# Fitting an antibody to a copper-binding protein from Pseudomonas aeruginosa

A tryptophan, with an arginine on one side and two prolines on the other, marks a loop of this Pseudomonas aeruginosa copper-binding protein. That loop and the neighbouring strands form the site for an antibody Fv. All structures and outcomes here are computational predictions, not experimental measurements.

The target, possibly one domain of the protein: MKTRYLYATLLLALTFGAQAETMPGMAMEDMQTQQAAATATAEGTVKAIAPDRASITVAHGAVPTLRWPPMTMRFKITPEQSHGLTVGDRVTFDFRVDAGAASIVAIRRQ

The starting Fv: VH: QVQLQQPGAELVKPGASVKVSCKASGYTFTDFPTYWVKQRPGQGLEWIGRIDPFSGDTNYNQKFKGKATLTVDKSSSTAYMQLSSLTSEDSAVYYCAILDYSSGPPGFYWGQGTSVTVSS VL: DIVMTQSQKFMSTSVGDRVSVTCKASQNIGIYVAWYQQKPGQSPKALIYSADIRASGVPDRFTGSGSGTDFTLTISNVQSEDLAEYFCQQLFSETTTFGAGTKLELK

A model of the two together, with the target as the first chain:
């Protein structure tokens, strides 16, 4: 896709350990995971929830694995994942960034 | 291709207001916060505030509360900054910017800048 | 507010030299510093994110380093097109702040 997306995927692939040596025994799931968008974990406070509950705004702490500072940003979420969340909730969540869009993979109240 | 298009210049009278536009293209407008920054010769760069284009939530530098008002129009992918009660101290170049996290760690991508001149 | 200090307002250099622009934060901000280049009449352009990650399209003669409070932008093999003003920015706090800038000039 875009260089930005591939850049994040390549960061996860840095576990190659002499890629030629790992390829014969490497599971296809591991290779597909190396090409997939990276997932990361953050903690934060829900600042807003869209009326359709398909996105939330979170003021989150640093995300060291991505070298991200604390910031407030919007995440895509499903209505099912957002069920029971309210503004002001403290959350721990896993997310993925694909082509500039950030999406919740898993989320829970603290 | 990301673009943040701003008018080149605005000439305004003291005591009036001005509304500076920032039209976004080449990205999903509602996915990225929009920041506003003031630059005066000799004064450097000062952050004014930011707006979440999806929710309309704002956060202002305390120095600019009451001076700047940030809004968005989602349908036109345009952010606006209104400056009120203009004085000569408001003469500056004003940038919009996005905090871009799509290609790695976050950093600003800057608009073209608008030169606001307040003259009597 | 977190104060970002660029102690050198001007730096003189020659084409082919190595020059280092410094930036000091008033508190520990980890790695959350960006560097920008601004040429006369232009808007700022990103060079470095998160202290040492080069932005897309930036020549590899630009490198960033540092963590905590002390940060450096190094330009190796200075070119005439590198004559510009350079700003650091902290992104550690949501109330982001900038250094006053360092103007790079030819001798």
């Amino acid at each position: 896709m875009k260089t930005r997306y591939l850049y994040a995927t390549l960061l996860l692939a840095l576990t190659f350990g002499a890629q030629a040596e790992t390829m014969p025994g490497m599971a296809m799931e591991d290779m597909q995971t190396q090409q997939a968008a990276a997932t990361a974990t953050a903690e934060g406070t829900v600042k807003a929830i869209a009326p359709d509950r398909a996105s939330i705004t979170v003021a989150h702490g640093a995300v060291p694995t991505l070298r991200w500072p604390p910031m407030t940003m919007r995440f895509k979420i499903t209505p099912e994942q957002s069920h029971g969340l309210t503004v002001g909730d403290r959350v721990t969540f896993d997310f993925r960034v694909d082509a500039g869009a950030a999406s919740i993979v898993a989320i829970r109240r603290q | 291709q990301v673009q943040l298009q701003q008018p080149g210049a605005e000439l305004v009278k003291p005591g009036a207001s001005v509304k500076v536009s920032c039209k976004a293209s080449g990205y999903t407008f509602t996915d990225f916060p929009t920041y506003w920054v003031k630059q005066r010769p000799g004064q450097g760069l000062e952050w004014i505030g930011r707006i979440d284009p999806f929710s309309g939530d704002t956060n202002y530098n305390q120095k600019f509360k009451g001076k700047a008002t940030l809004t968005v129009d989602k349908s036109s992918s345009t952010a606006y900054m209104q400056l009120s009660s203009l004085t000569s101290e408001d003469s500056a170049v004003y940038y919009c910017a996005i905090l871009d996290y799509s290609s790695g760690p976050p950093g600003f991508y800057w608009g073209q800048g608008t030169s606001v001149t307040v003259s009597s | 507010d977190i104060v970002m200090t660029q102690s050198q307002k001007f730096m003189s250099t020659s084409v082919g030299d190595r020059v280092s622009v410094t930036c000091k934060a008033s508190q520990n901000i980890g790695i959350y510093v960006a560097w920008y280049q601004q040429k006369p009449g232009q808007s700022p352009k990103a060079l470095i994110y998160s202290a040492d990650i080069r932005a897309s399209g930036v020549p590899d003669r630009f490198t960033g380093s540092g963590s905590g409070t002390d940060f450096t932008l190094t330009i190796s093999n200075v070119q005439s097109e590198d004559l510009a003003e350079y700003f650091c920015q902290q992104l550690f706090s949501e109330t982001t702040t900038f250094g006053a800038g360092t103007k790079l000039e030819l001798k």

Numbering runs sequentially along each chain, not by an antibody scheme. Antibody residues are labelled heavy or light; unlabelled residues belong to the target. Each candidate is built on and compared with the reference, the best design so far.

Initially, the light chain and CDR-H3 surround the loop from R67 to P69, while CDR-H1 and CDR-H2 meet R74 on a strand.

## Heavy D to E at position 31; light L to F at 91 and F to I at 92

This candidate ranks lower than the start, which remains the reference. In CDR-H1, heavy E31 keeps the salt bridge to R74. In CDR-L3, light F91 still rests on P69, and light I92 only grazes P70. The longer acid and larger ring gain no partners, while heavy Y101 loses M71 and heavy P105 loses R67.

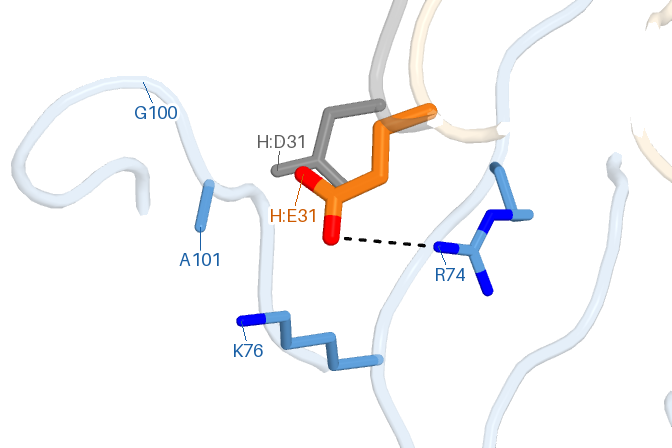
Heavy D to E at position 31, with the old side chain gray, the new one orange, and target R74, K76, G100 and A101 blue. These views use one predicted model apiece and draw its polar contacts as dashes; only those that persist from model to model count as bonds in the text.

## Heavy P to N at position 33; light I to E at 53

The pair gives a better predicted binder and becomes the reference. Light I53, in CDR-L2, merely lay against R67; glutamate forms a salt bridge with it, joining light D52. Heavy N33, like the proline, only brushes T72, and light L91 loses P69. Charge pairing is the likeliest source of the gain, though neither swap is tested alone.

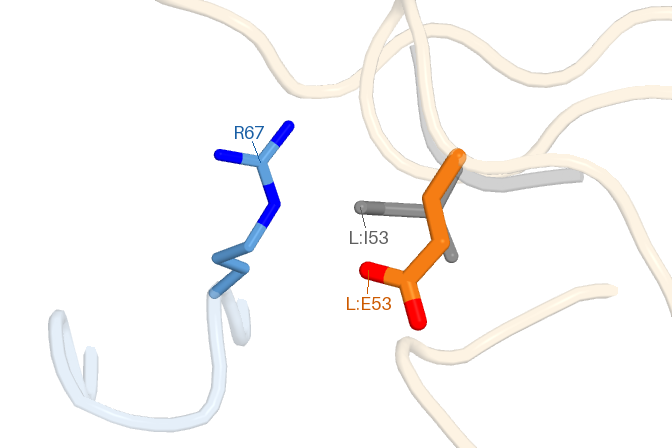
Light I to E at position 53 beside R67, with the old binder laid onto the new pose.

## Heavy D to N at position 31 and D to E at 52; light F to Y at 92

This candidate ranks higher, and all three swaps carry forward. Heavy N31 trades the R74 salt bridge for hydrogen bonds to R74 and the G100 backbone, and nestles against G100 and A101. In CDR-H2, heavy D52 had no steady partner; glutamate, one carbon longer, hydrogen-bonds to T57 and lies against T57 and M73. Light Y92 remains peripheral.

The pose shifts, bringing heavy T30 to R74, heavy R50 to T72 and heavy F54 to S55. This broader hold on the strands plausibly explains the gain.

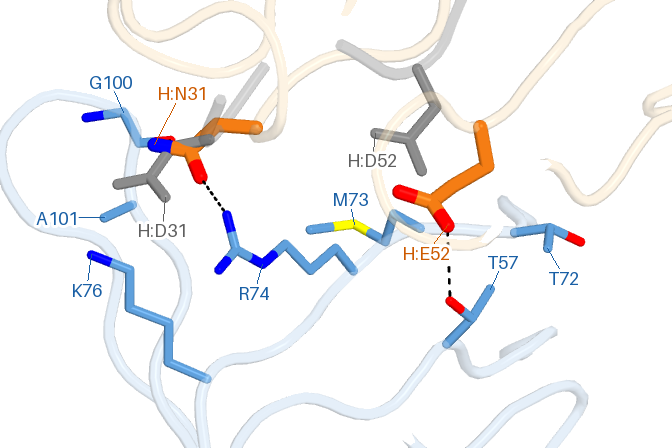
Heavy D to N at position 31 and D to E at 52, with T57, M73, R74, G100 and A101.

## Heavy L to W at position 99; light Y to H at 32

The ranking is essentially unchanged, so the reference stays. In CDR-H3, heavy W99 extends leucine's M71 contact to W68 and P69. In CDR-L1, light H32 keeps P69 but gives up tyrosine's contacts with A62 and W68, including a backbone hydrogen bond. The larger ring may compensate for the smaller one.

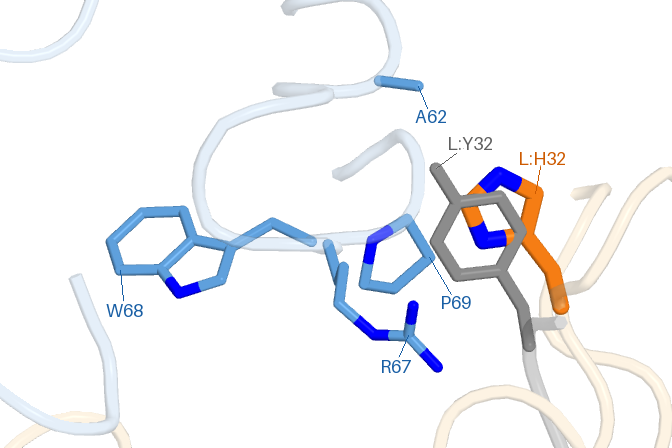
Light Y to H at position 32, with A62, R67, W68 and P69.

## Heavy N to K at position 31, L to T at 99 and G to T at 104

The result is a poorer predicted binder and is set aside. Heavy K31 retains only the G100 backbone bond, and its positive charge is an unlikely match for R74. Heavy T99 loses the greasy contact with M71, and heavy T104 loses glycine's faint touch on W68. In the shifted pose, a new salt bridge from heavy D57 to K47 apparently cannot compensate.

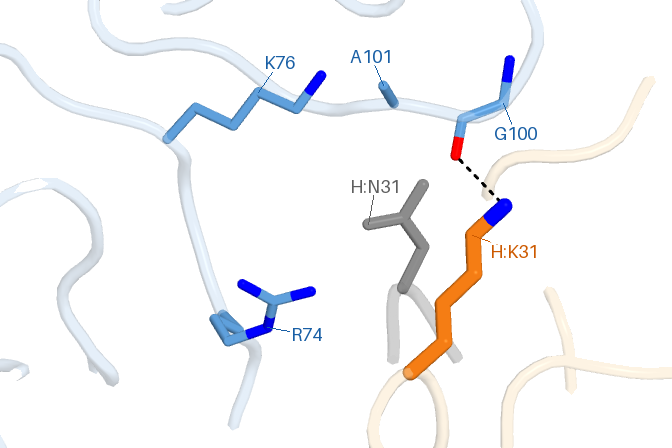
Heavy N to K at position 31, with R74, K76, G100 and A101.

## Heavy F to Y at position 54 and P to F at 106; light Y to L at 49

These swaps rank lower than the reference. Heavy Y54 preserves the ring's contacts with A50, S55 and R74 and adds a hydrogen bond to target D52. Heavy F106, however, touches only W68, whereas proline also met P69 and M71, suggesting that the compact ring fits better. Light 49, in the framework, has no steady contact either way.

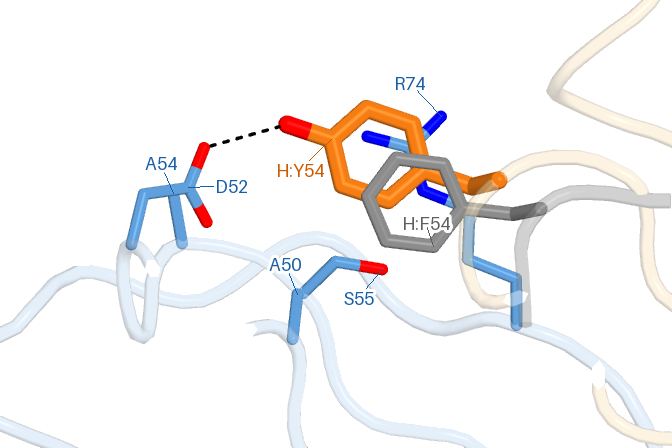
Heavy F to Y at position 54, with target A50, D52, S55 and R74.

## Light Y to L at position 32, S to Q at 50 and E to Q at 94

This candidate ranks far lower and is discarded. No reliable pose emerges, so the new contacts are unknown. In the reference, light Y32 covers A62, W68 and P69, light S50 hydrogen-bonds to R67, and light E94 hydrogen-bonds to T72. Disturbing all three light CDRs at once may remove too much support.

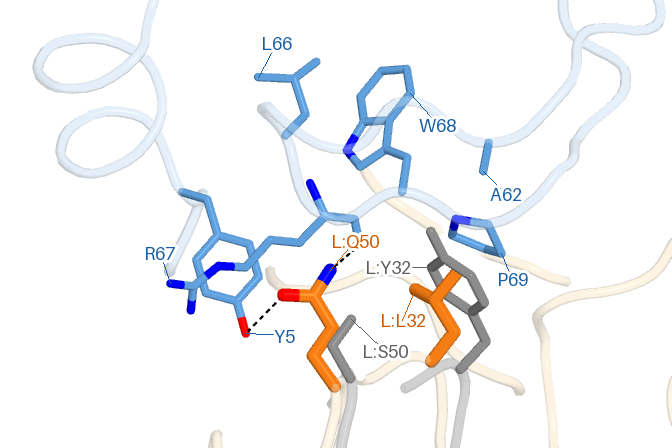
Light Y to L at position 32 and S to Q at 50, with A62, R67, W68 and P69.

## Heavy R to L at position 50 and S to Q at 103

A poorer predicted binder results, leaving the reference in place. Heavy L50 lacks arginine's contact with T72, perhaps for want of reach, and the neighbouring heavy E52 and heavy S55 lose links to M73 and T57. Heavy Q103 merely exchanges a glancing contact with Y5 for one with M1.

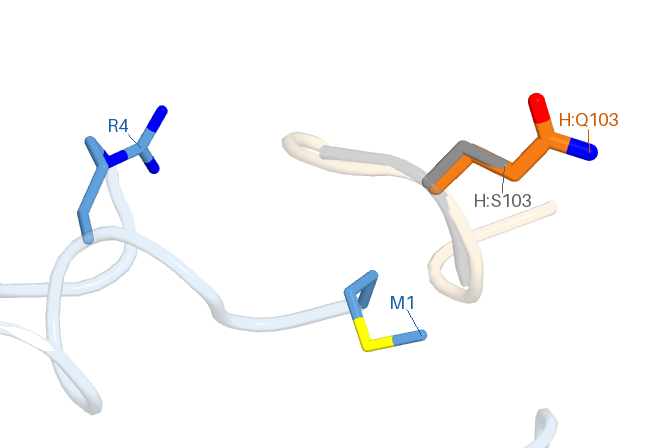
Heavy S to Q at position 103, with M1 and R4.

## Heavy N to P at position 31 and E to Y at 52

The pair ranks far below the reference. Proline has no side-chain hydrogen-bonding group, and heavy P31 loses all of asparagine's contacts. Heavy Y52 lies against T57, M73 and R74, replacing the T57 hydrogen bond with one to the R74 backbone. The pose shifts and heavy T30 and heavy F32 also let go, so the release of CDR-H1 is a likely cause.

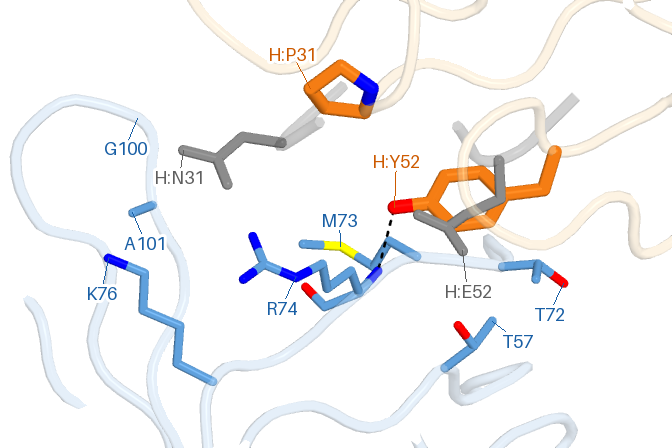
Heavy N to P at position 31 and E to Y at 52, with T57, M73, R74 and G100.

## Heavy D to E at position 57; light Y to R at 32

This candidate is a poorer predicted binder and is dropped. Either acid at heavy 57 only skims K47 and T72. Light R32 keeps P69 but loses A62 and W68. A flexible, charged chain probably covers this loop less well than a ring, especially near the positive R67.

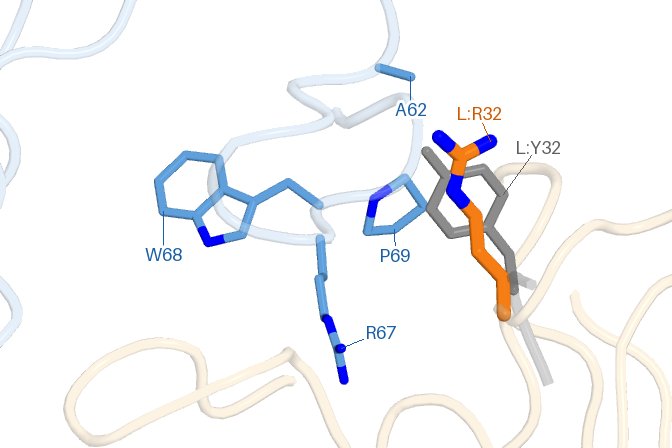
Light Y to R at position 32, with A62, R67, W68 and P69.

## Heavy D to Y at position 57; light A to Y at 55 and E to H at 94

The combination ranks lower, and the reference holds. Heavy Y57 gains firmer contact with K47 and T72, while light 55 stays clear of the target. Light H94 loses everything glutamate supplied: packing against M71 and T72, and hydrogen bonds to the T72 side chain and backbone. That loss probably outweighs the added ring.

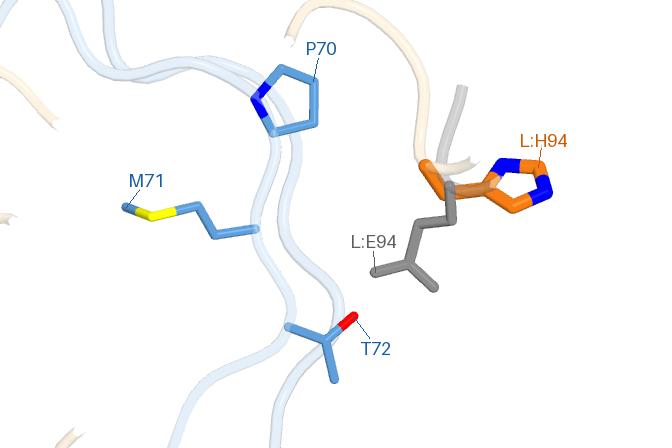
Light E to H at position 94, with P70, M71 and T72.

## Heavy N to H at position 31 and P to H at 105; light I to D at 31

Again the predicted binder is poorer, and nothing is kept. Light D31 turns a packing contact with R67 into a salt bridge, but heavy H105 loses R67. Heavy H31 touches G100 and A101 without asparagine's hydrogen bonds, and the pose shifts. Another acid beside R67 does not ensure a net gain.

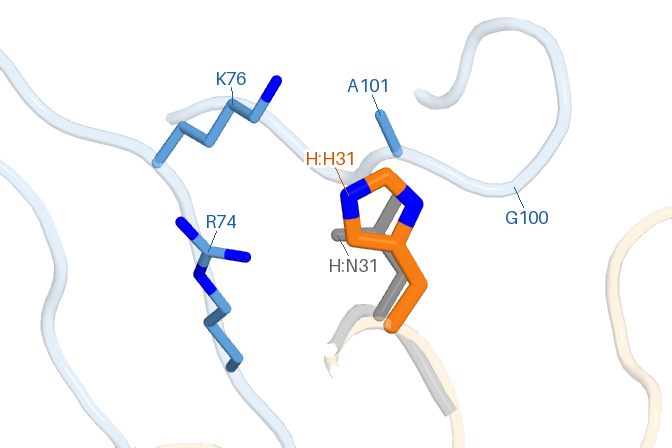
Heavy N to H at position 31, with R74, K76, G100 and A101.

## Heavy N to L at position 31 and F to T at 54; light Y to H at 32

This candidate also ranks below the reference. Heavy L31 keeps the packing against G100 and A101 but cannot supply the side-chain hydrogen bonds. Heavy T54 bonds to R74 yet uncovers A50 and S55. Light H32 meets W68 and P69, losing A62 and the backbone bond. The cost may be spread across all three.

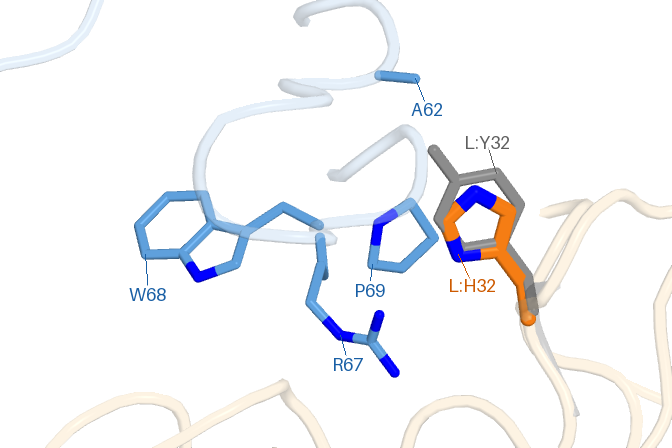
Light Y to H at position 32, with A62, R67, W68 and P69.

## Heavy N to D at position 31; light G to N at 30 and Y to G at 92

The candidate ranks about level, so the reference is retained. Heavy D31 restores the R74 salt bridge and still touches G100. Light 30 has no steady contact, and light 92 only grazes P70, with or without a ring. Either short polar residue thus seems to suit heavy 31, hinting that the earlier three-swap gain owed more to heavy E52.

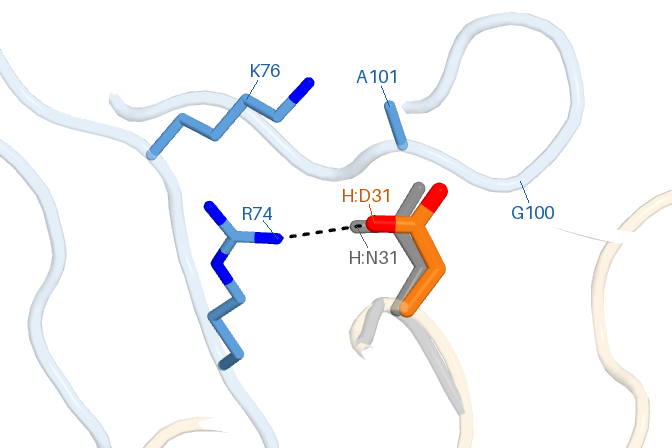
Heavy N to D at position 31, with R74, K76, G100 and A101.

## Heavy R to G at position 50 and S to D at 55

This pair is a much poorer predicted binder and is not kept. Heavy G50 loses T72, and heavy D55 loses serine's hydrogen bond to T57. As the pose shifts, bonds from heavy E52 to T57 and from heavy T30 and heavy N31 to R74 disappear. Removing a positive charge while adding an acid near heavy E52 may unsettle CDR-H2.

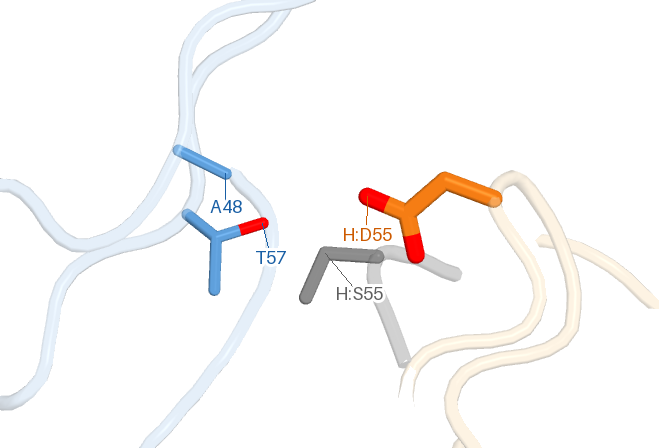
Heavy S to D at position 55, with A48 and T57.

## Light Y to F at position 32 and R to K at 54

Predicted binding is about the same, and the reference stands. Light F32 keeps A62, W68 and P69, losing only the hydrogen bond, while light 54 makes no steady contact in either form. The ring appears to matter more than its hydroxyl.

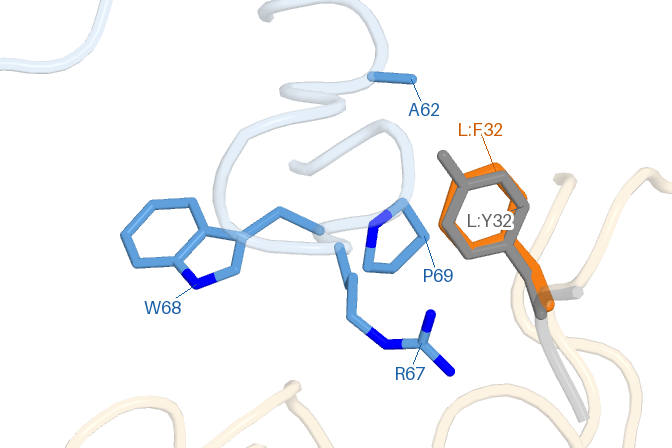
Light Y to F at position 32, with A62, R67, W68 and P69.

## What the predictions favor

The best design is the third candidate, carrying heavy N31, N33 and E52 and light E53 and Y92. It ranks far higher than the start and has a confidently predicted interface, in which heavy N33 hydrogen-bonds to the T72 backbone.

Its sequence: VH: QVQLQQPGAELVKPGASVKVSCKASGYTFTNFNTYWVKQRPGQGLEWIGRIEPFSGDTNYNQKFKGKATLTVDKSSSTAYMQLSSLTSEDSAVYYCAILDYSSGPPGFYWGQGTSVTVSS VL: DIVMTQSQKFMSTSVGDRVSVTCKASQNIGIYVAWYQQKPGQSPKALIYSADERASGVPDRFTGSGSGTDFTLTISNVQSEDLAEYFCQQLYSETTTFGAGTKLELK

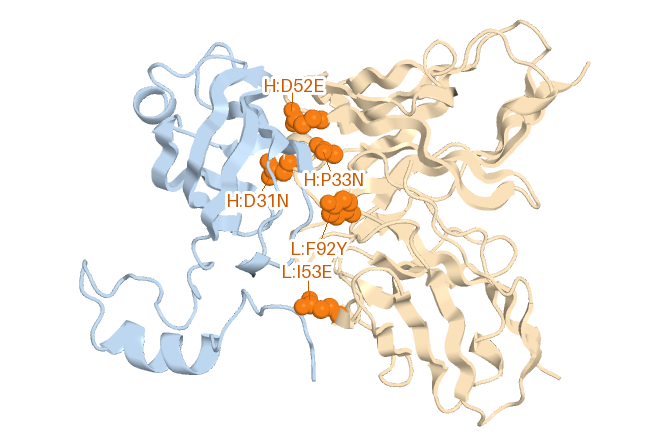
The final complex, with the target pale blue, the binder pale orange and side chains that differ from the start as orange spheres.

At the target loop, the predictions favor acids at light 52 and 53 for R67, with light S50 hydrogen-bonding alongside. W68, P69 and M71 suit rings and nonpolar side chains: tyrosine or phenylalanine at light 32, leucine or possibly tryptophan at heavy 99, and compact proline at heavy 106. Heavy Y101 spans from W68 to G100.

Along the strands, they favor asparagine or aspartate at heavy 31 and a ring at heavy 54 for R74, heavy E52 and heavy S55 for T57, and heavy R50 and light E94 for T72. Light 92 appears tolerant.

Although these lessons come from combined swaps, the predictions argue against bulky, basic or nonpolar residues at heavy 31, arginine or leucine at light 32, shortening heavy R50, and giving up established hydrogen bonds to T57 or T72.